# Replacements in a nanobody against a NusG-like protein

The target is a bacterial NusG-like N-terminal domain-containing protein.

Target sequence: MLWYLLKTWEGKEKDLVDEIRRTVPPSVYDECFVIYQERIWRKQQRSVVHVEILFPGSVFLTCEDKGSSINRFEQVPAIAKLVATGSLTILPMMREDGEFLGKISGKDHTVRLSYVQKDEQGKVCRITEPLQICRGQIEKYQFKKRYAMIRHRLWGEERAIVLGIILKEDAQRKLLYENMEVSVERGAGDFIRDHIEGGY

Starting nanobody, numbered sequentially along the chain: QVQLQESGGGLVQPGGSLRLSCTASESISNFRIIGWYRQISGKERELVARIHTEFGITDYSDSVKGRFTITRDNTKNTVYLQMNSLKRGDTAVYYCNALRLSGGKLQNIWGQGTQVTVSS

A model of the two together, with the target as the first chain:
């Protein structure tokens, strides 16, 4: 499976995916997608799961590793026009880059939160996937902001990549998700009164 | 599109038990949350029980805690609600609800509902 990095303007990633799905024959490629990650936002002493783009300005395209297929996408008239107008830059990815991204983001193309546990001395003693896959590359933890920073080579250079983490206290409190259905009970309970929506 | 199908509702006497099932048209491992809400006639829909699938967290409303148990079977793409010690106040339409991630968005999916009636 060959991977291509499609670079576009930040905020235009989904528009590009939609355009490709509309204008490029399905026989030319396998999948076209954005990679997302889950993050924890702390709001009013609650932990809310939020989903955001992992690499702003980046769209990914996969195709079968067959000799003639590499150039077919680039020769599609709609794609050639986007490249010519500067709306799109196409970069082939190394196999190792595609394997890494596929492993941490899984089938739904979303890097899930990793559980991080600290021992009595405050040292990290347990981490879960996907962060565990990267454990030797973890540069630091920012527990207050609920992330770990890894340093990993992608697209030919070392990059700092921020991955979301979840702590014991997040799991012990009522964990919420963006757009999660909530209910209101008379007499005030533990319930959140309003629907939590995603938004920027 | 993804569908949720409830079953197991019916008529039962006070103190009795029922088991509701909710079967998804895709793997329930794709949902971040799955569970049950109910609507008692004349009232707003309320939480009964739910599972946060990634971390094994379960939430119960206070009115059912200790009497109802939510469980799942990933091999059958099914979530169960075991309802014991049923009371007349548990009479409601019970809805399966899931929070599914697709294309970077978390979206609610609802079942059609199944009636539970607790009456002598």
């Amino acid at each position: 499976m060959l991977w291509y990095l499609l670079k576009t303007w930040e905020g235009k990633e989904k528009d590009l995916v939609d355009e490709i799905r509309r204008t490029v024959p399905p026989s030319v490629y396998d999948e076209c997608f954005v990679i997302y990650q889950e993050r924890i936002w702390r709001k009013q002493q609650r932990s809310v799961v939020h989903v955001e783009i992992l690499f702003p300005g980046s769209v990914f395209l996969t195709c079968e590793d067959k000799g003639s297929s590499i150039n077919r996408f680039e020769q599609v008239p709609a794609i050639a026009k986007l490249v010519a107008t500067g709306s799109l830059t196409i970069l082939p990815m190394m196999r190792e880059d595609g394997e890494f991204l596929g492993k941490i983001s899984g089938k739904d193309h979303t890097v899930r939160l990793s559980y991080v546990q600290k021992d009595e001395q405050g040292k990290v003693c347990r981490i879960t996937e996907p962060l565990q896959i990267c454990r030797g590359q973890i540069e630091k933890y920012q527990f207050k902001k609920r992330y770990a920073m890894i340093r990993h080579r992608l697209w030919g250079e070392e990059r700092a990549i921020v991955l979301g983490i979840i702590l014991k206290e997040d799991a012990q409190r009522k964990l919420l998700y963006e757009n999660m259905e909530v209910s209101v009970e008379r007499g005030a309970g533990d319930f959140i009164r309003d629907h939590i929506e995603g938004g920027y | 599109q993804v569908q949720l199908q409830e079953s197991g509702g019916g008529l039962v006497q006070p103190g009795g038990s029922l088991r509701l099932s909710c079967t998804a048209s895709e793997s329930i491992s794709n949902f971040r949350i799955i569970g049950w809400y109910r609507q008692i006639s004349g009232k707003e829909r309320e939480l009964v029980a739910r599972i946060h699938t990634e971390f094994g967290i379960t939430d119960y409303s206070d009115s059912v805690k200790g009497r109802f148990t939510i469980t799942r079977d990933n091999t059958k793409n099914t979530v169960y609600l075991q309802m014991n010690s049923l009371k007349r106040g548990d009479t409601a339409v019970y809805y399966c609800n899931a929070l599914r991630l697709s294309g970077g968005k978390l979206q609610n999916i609802w079942g059609q509902g199944t009636q539970v009636t607790v009456s002598s």

All structures and outcomes here are computed rather than measured, so real binding may differ.

## H52F and R100T

In the binder, His52 of CDR2 rests against the target's Leu175 and Tyr177, while Arg100 of CDR3 has no steady partner. What do H52F and R100T do?

Prediction: The modelled interface deteriorates sharply, and the starting design remains the parent sequence. The mutant finds no reliable placement, leaving no contacts to explain why.

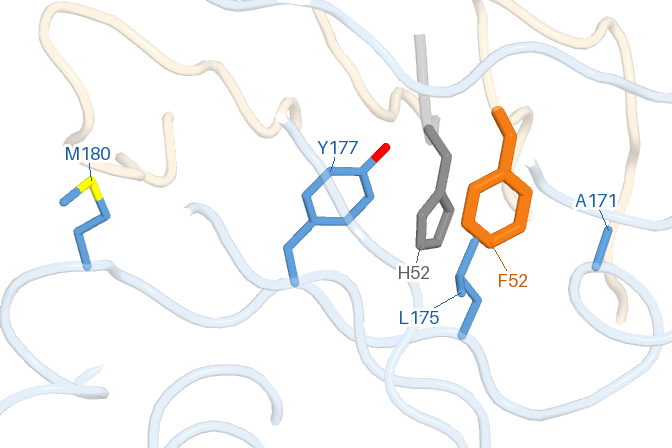
H52F near target Leu175 and Tyr177, with the old side chain gray, the new one orange and target residues blue. The close-ups each come from a single predicted structure, whose polar contacts are dashed; only those that persist from model to model count as bonds in the text.

## H52F, E54Y, R100T and L101Y

Binder Glu54 forms a salt bridge with target Arg112, and binder Leu101 touches target Val51 and Thr110. What if E54Y and L101Y accompany H52F and R100T?

Prediction: The modelled interface improves, and this mutant becomes the parent sequence. In a shifted pose, Phe52 meets target Tyr177 and Tyr54 lies against target Arg112. Thr100 and Tyr101 hydrogen-bond to target Asp108 and Glu38, respectively. One or both tyrosines apparently make the difference, perhaps by combining broad rings with polar tips.

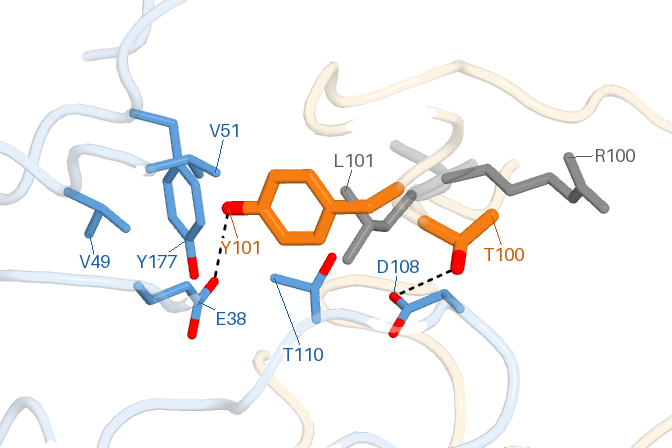
L101Y and R100T with target Glu38, Val51, Asp108 and Thr110.

## S29W, I33V, R50M and L99F

The binder's Ser29 backbone bonds to target Arg112, and Ile33 grazes target Tyr177. Binder Arg50 contacts target Phe191 and Ile192, while Leu99 meets target Met180. How do S29W, I33V, R50M and L99F fare?

Prediction: Together they are expected to boost binding, and all are kept. The pose shifts, Trp29 retains the backbone bond, and Val33, Met50 and Phe99 gather around target Met180. Nonpolar surroundings plausibly suit that methionine.

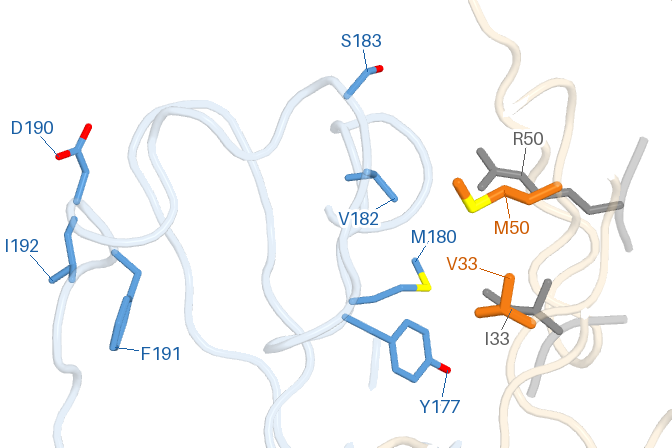
R50M and I33V with target Tyr177, Met180 and Phe191.

## R32G, I57M, G103Y and G104L

In CDR1, Arg32 forms salt bridges with target Glu38 and Asp108. Binder Ile57 touches target Ala171, and the Gly103 backbone bonds to target Tyr36, which binder Gly104 brushes. What follows from R32G, I57M, G103Y and G104L?

Prediction: Computed binding falls steeply, with no dependable pose, so the parent sequence stays. Lost charge pairing or crowding at the former glycines could be responsible.

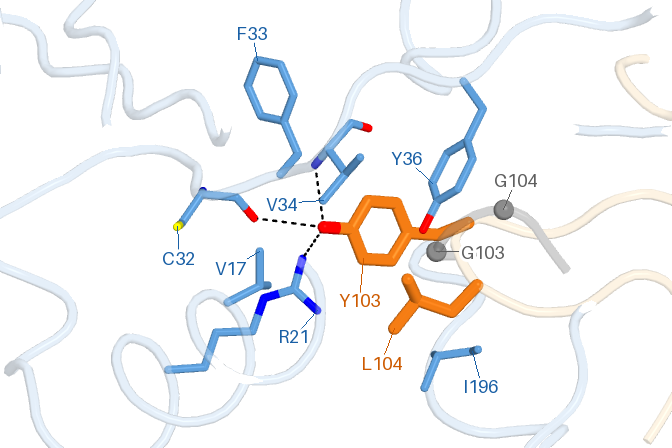
G103Y and G104L near target Arg21 and Tyr36.

## F99M and G103D

Binder Phe99 leans on target Met180, and Gly103 offers target Tyr36 only its backbone. Do F99M and G103D help or hurt?

Prediction: The modelled interface improves, and both enter the parent sequence. The binder shifts, Met99 still touches target Met180, and Asp103 forms a salt bridge with Arg21 on a target helix. That charge pair is a likely contributor, though its effect is not isolated.

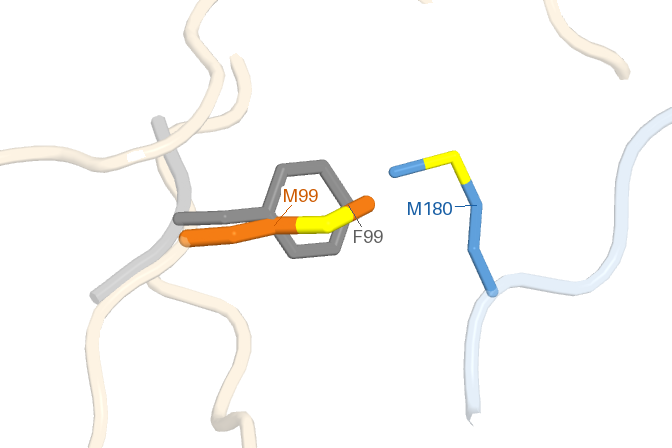
F99M beside target Met180.

## R32E and G56Y

Binder Arg32 pairs with target Glu38 and Asp108, whereas binder Gly56 makes no lasting contact. What should we expect of R32E and G56Y?

Prediction: The pair is expected to diminish binding greatly and is dropped. No convincing pose emerges, probably because glutamate would face acids that repel it, although Tyr56 may contribute.

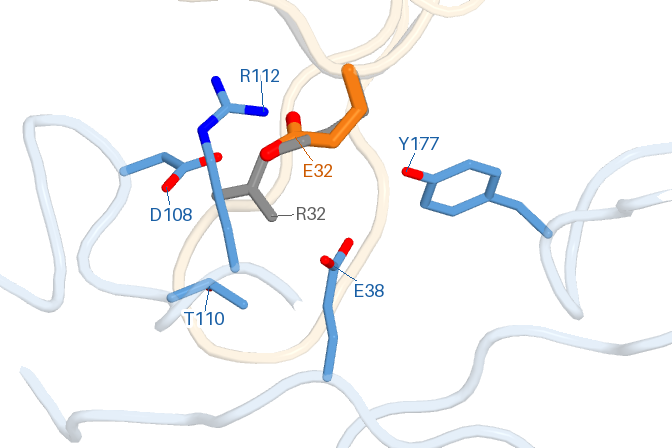
R32E, overlaid on the parent's pose, with target Glu38 and Asp108.

## R32Y and F55L

Binder Arg32 also lies along target Arg112 and Tyr177, while Phe55 of CDR2 nestles against target Tyr115, Ile166 and Leu175. Where do R32Y and F55L lead?

Prediction: The modelled interface deteriorates badly, and neither is kept. In a shifted pose, Tyr32 touches target Glu38, Arg112 and Tyr177 without salt bridges, and Leu55 reaches only target Tyr115. Both charge pairing and nonpolar coverage seem to suffer.

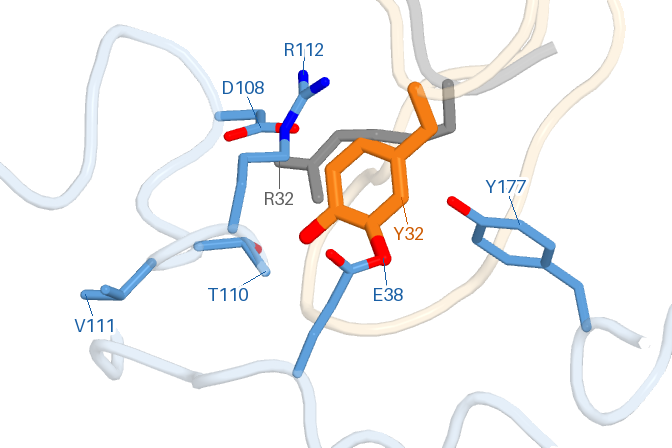
R32Y among target Glu38, Asp108, Arg112 and Tyr177.

## F55W and Y101L

Binder Phe55 covers that same nonpolar patch, and Tyr101 hydrogen-bonds to target Glu38 and Asp108. What happens with F55W and the reversion Y101L?

Prediction: This mutant is predicted to boost binding and becomes the parent sequence. Trp55 contacts target Leu113, Ile166 and Leu175, and hydrogen-bonds to the target backbone at Leu113 and Glu197. Leu101 retains target Val51 and Thr110, but the hydrogen bonds from binder positions 100 and 101 disappear. Tryptophan's larger ring and NH donor may outweigh that loss.

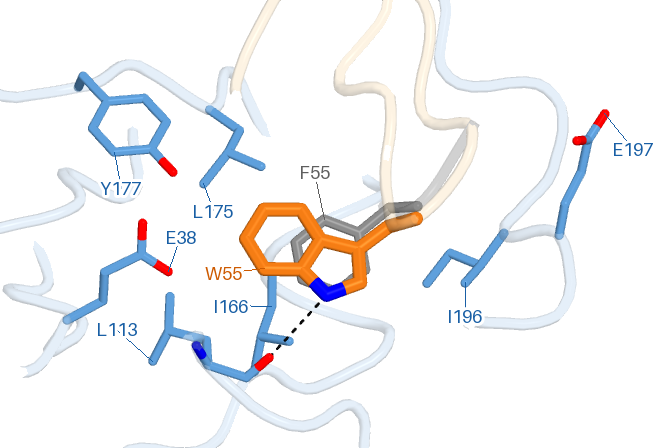
F55W with target Leu113, Ile166, Leu175 and Glu197.

## N30Y, F52L, L101F and L106Y

Binder Asn30 skims target Lys107, and Phe52 sits on target Leu175 and Tyr177. In CDR3, Leu101 meets target Val51 and Thr110, and Leu106 meets target Tyr177 and Met180. What comes of N30Y, F52L, L101F and L106Y?

Prediction: Modelled binding drops markedly, and the parent sequence stands. The pose moves, Phe101 reaches target Tyr36 and Tyr106 bonds to target Glu38, but Leu52 loses the partners the phenylalanine had. Binder Arg32 and Trp55 also lose bonds to the target backbone, suggesting that the new contacts displace more useful ones.

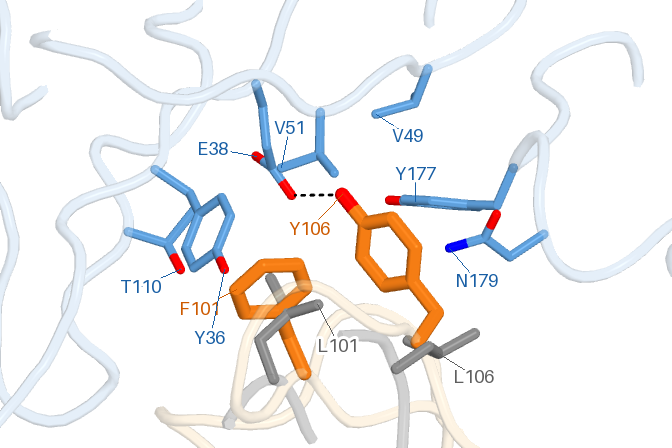
L106Y and L101F with target Tyr36, Glu38, Val51 and Tyr177.

## I57P, D59S, D103K and L106I

The binder's Asp59 and Asp103 pair with target Arg193 and Arg21, respectively. Its Ile57 touches target Ala171 and Ile196, and its Leu106 touches target Tyr177 and Met180. How does the complex respond to I57P, D59S, D103K and L106I?

Prediction: The modelled interface deteriorates severely, and the mutant is discarded. Without a trustworthy pose the cause is uncertain, but both acids are gone, lysine could repel target Arg21, and proline might distort CDR2.

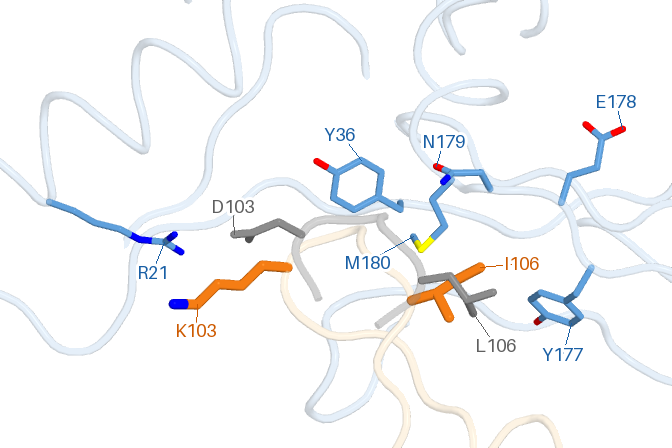
L106I and D103K with target Arg21, Tyr177 and Met180.

## R32N and G104P

Besides its salt bridges, binder Arg32 bonds to the backbone of target Thr110. Binder Gly104 lightly brushes target Tyr36 and Val51. What about R32N and G104P?

Prediction: A large loss of binding is computed, with no settled pose, and the parent sequence remains. Asparagine is short and neutral, probably a poor partner for the target's acids, and proline may strain CDR3.

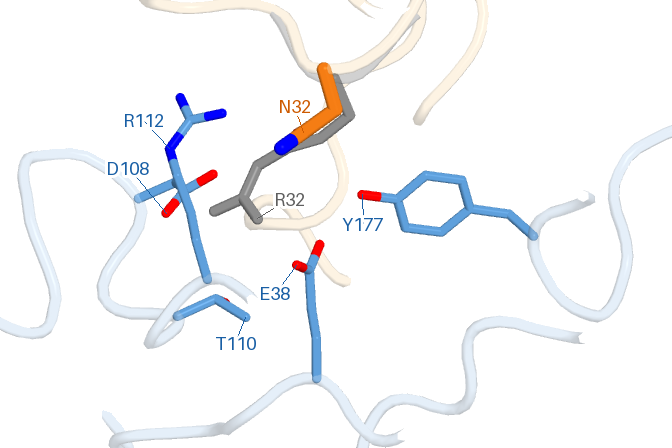
R32N, overlaid on the parent's pose, with target Glu38, Asp108 and Thr110.

## N30Q, M50I, D59I and D103E

Binder Asn30 grazes target Lys107, and Met50 spans target Met180 and Phe191. Binder Asp59 engages the target loop from Phe191 to Arg193, and Asp103 pairs with target Arg21. What do N30Q, M50I, D59I and D103E bring?

Prediction: They are expected to diminish binding substantially, and none is retained. As the pose shifts, Glu103 preserves the salt bridge, but Gln30 has no steady partner, Ile50 loses target Phe191 and Ile59 scarcely reaches it. A looser hold on that loop is the likely cost.

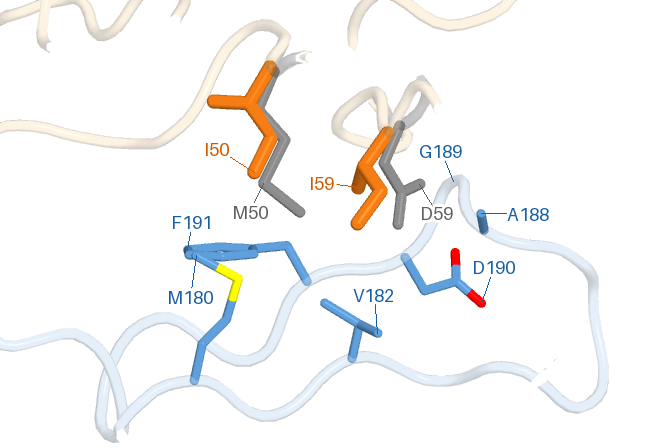
D59I and M50I near target Met180 and Phe191, with the parent overlaid on the new pose.

## M50R and W55I

Binder Met50 touches target Met180 and Phe191, while Trp55 covers target Leu113, Ile166 and Leu175. What is the effect of M50R and W55I?

Prediction: The modelled interface holds about level, and the parent sequence is retained. Ile55 keeps only target Ile166, but Arg50 forms a salt bridge with target Glu181, and in the shifted pose binder Asn108 bonds to target Ser183. Gains may offset losses.

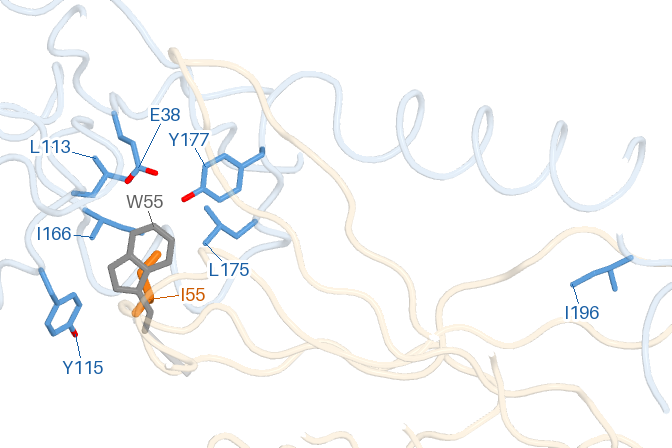
W55I with target Leu113, Ile166 and Leu175.

## F31I and M99F

Binder Phe31 only just reaches target Arg112, and Met99 rests on target Met180. How do F31I and M99F compare?

Prediction: Computed binding is essentially unchanged, and neither is adopted. Ile31 has no stable contact, while Phe99 still meets target Met180. Position 31 seems peripheral, and position 99 appears to accept either nonpolar side chain.

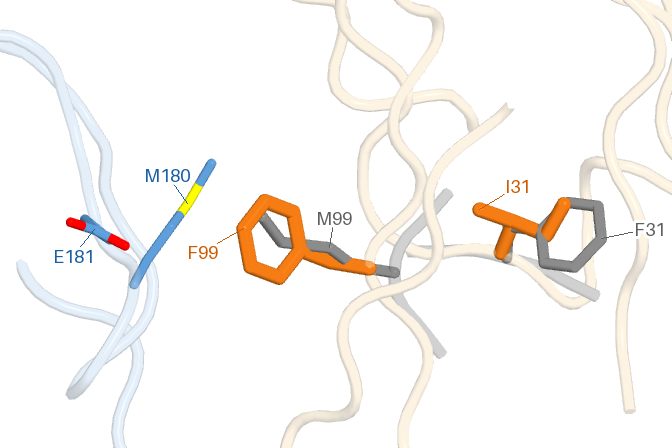
M99F and F31I, with target Met180 and Glu181.

## R32K, Y54H, I57M and D103E

Binder Arg32 and Asp103 make their salt bridges, Tyr54 contacts target Arg112, Glu129 and Tyr200, and Ile57 meets target Ala171 and Ile196. What results from R32K, Y54H, I57M and D103E?

Prediction: The modelled interface deteriorates greatly, so the parent sequence stays. Lys32 and Glu103 keep the salt bridges in a shifted pose, and His54 bonds to target Arg112. However, Met57 loses target Ile196, and hydrogen bonds to target Thr110, Glu129 and Tyr36 vanish. Preserving charge is apparently not enough.

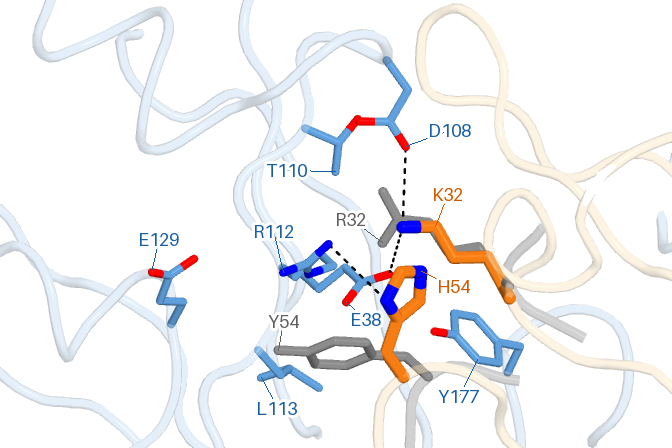
R32K and Y54H with target Glu38, Asp108, Arg112 and Glu129.

## V33I, L101F, D103L and L106Y

Binder Val33 and Leu106 touch target Tyr177, Leu101 meets target Val51 and Thr110, and Asp103 pairs with target Arg21. How does a mutant with V33I, L101F, D103L and L106Y perform?

Prediction: Expected binding is far weaker, and the mutant is set aside. It adopts a different pose, in which Tyr106 bonds to target Glu38 but Ile33 hardly touches the target, Phe101 loses target Val51 and Leu103 lacks a steady partner. Added bulk and the missing acid may both matter.

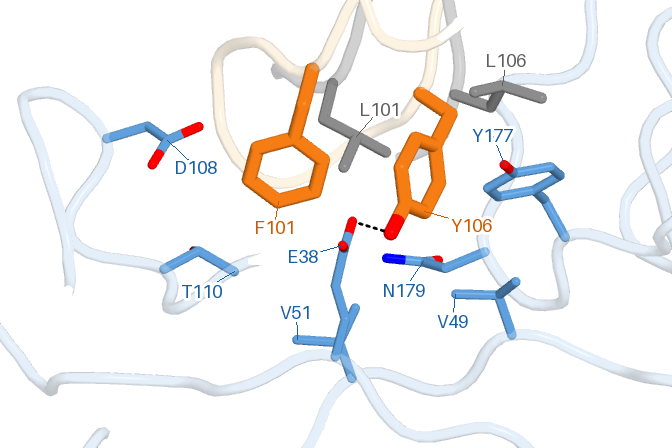
L106Y and L101F near target Glu38, Val51 and Thr110, with the parent overlaid on the new pose.

## F52W and L106N

Binder Phe52 lies on target Leu175 and Tyr177, and binder Leu106 on target Tyr177 and Met180. What do F52W and L106N change?

Prediction: They are predicted to diminish binding and are not carried forward. Trp52 adds target Val49 and Leu176, while Asn106 trades nonpolar contacts for a bond to the backbone of target Glu178. Binder Trp55 loses target Leu175 and its bond to target Leu113, so the larger ring may disturb its neighbour.

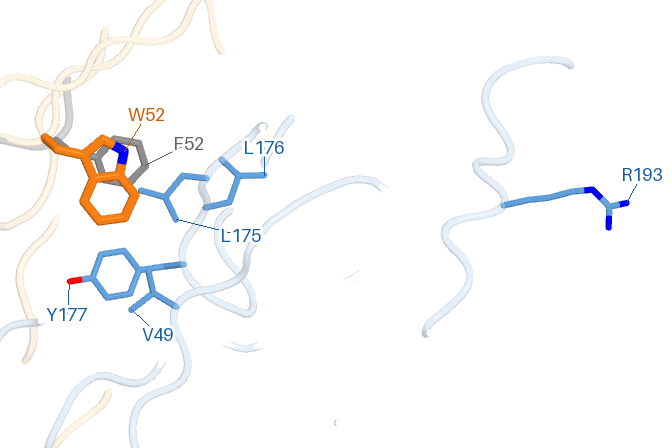
F52W with target Val49, Leu175, Leu176 and Tyr177.

## What the predictions favor

The best design carries S29W, I33V, R50M, H52F, E54Y, F55W, L99M, R100T and G103D. Its interface is confidently modelled and far better than the starting one.

Final sequence: QVQLQESGGGLVQPGGSLRLSCTASESIWNFRVIGWYRQISGKERELVAMIFTYWGITDYSDSVKGRFTITRDNTKNTVYLQMNSLKRGDTAVYYCNAMTLSDGKLQNIWGQGTQVTVSS

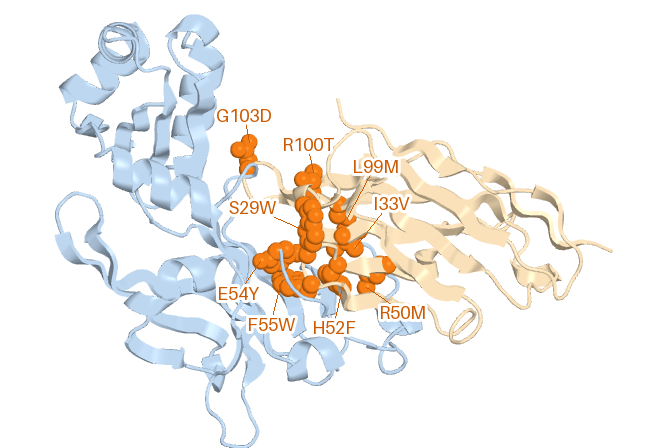
The whole final complex, with the target pale blue, the binder pale orange and side chains that differ from the start as orange spheres.

The predictions favor arginine at binder position 32, pairing with target Glu38 and Asp108 and bonding to the backbone of target Thr110. Every mutant replacing it fares far worse, even with lysine, although each carries other replacements. They also favor acids at binder positions 59 and 103, opposite target Arg193 and Arg21.

Elsewhere the preference is largely nonpolar. The binder's Val33, Met50, Phe52, Met99 and Leu106 cover the target's Leu175, Tyr177 and Met180. Binder Tyr54 and Trp55 combine aromatic contact with hydrogen bonds to the target backbone. There is some latitude: the binder tolerates Ile31 with Phe99, and Ile55 with Arg50.

The predictions disfavor combinations that remove the binder's salt bridges, resize its Phe52, or replace its Gly104 or Leu106. Because these replacements always come in groups, each position's share remains an inference.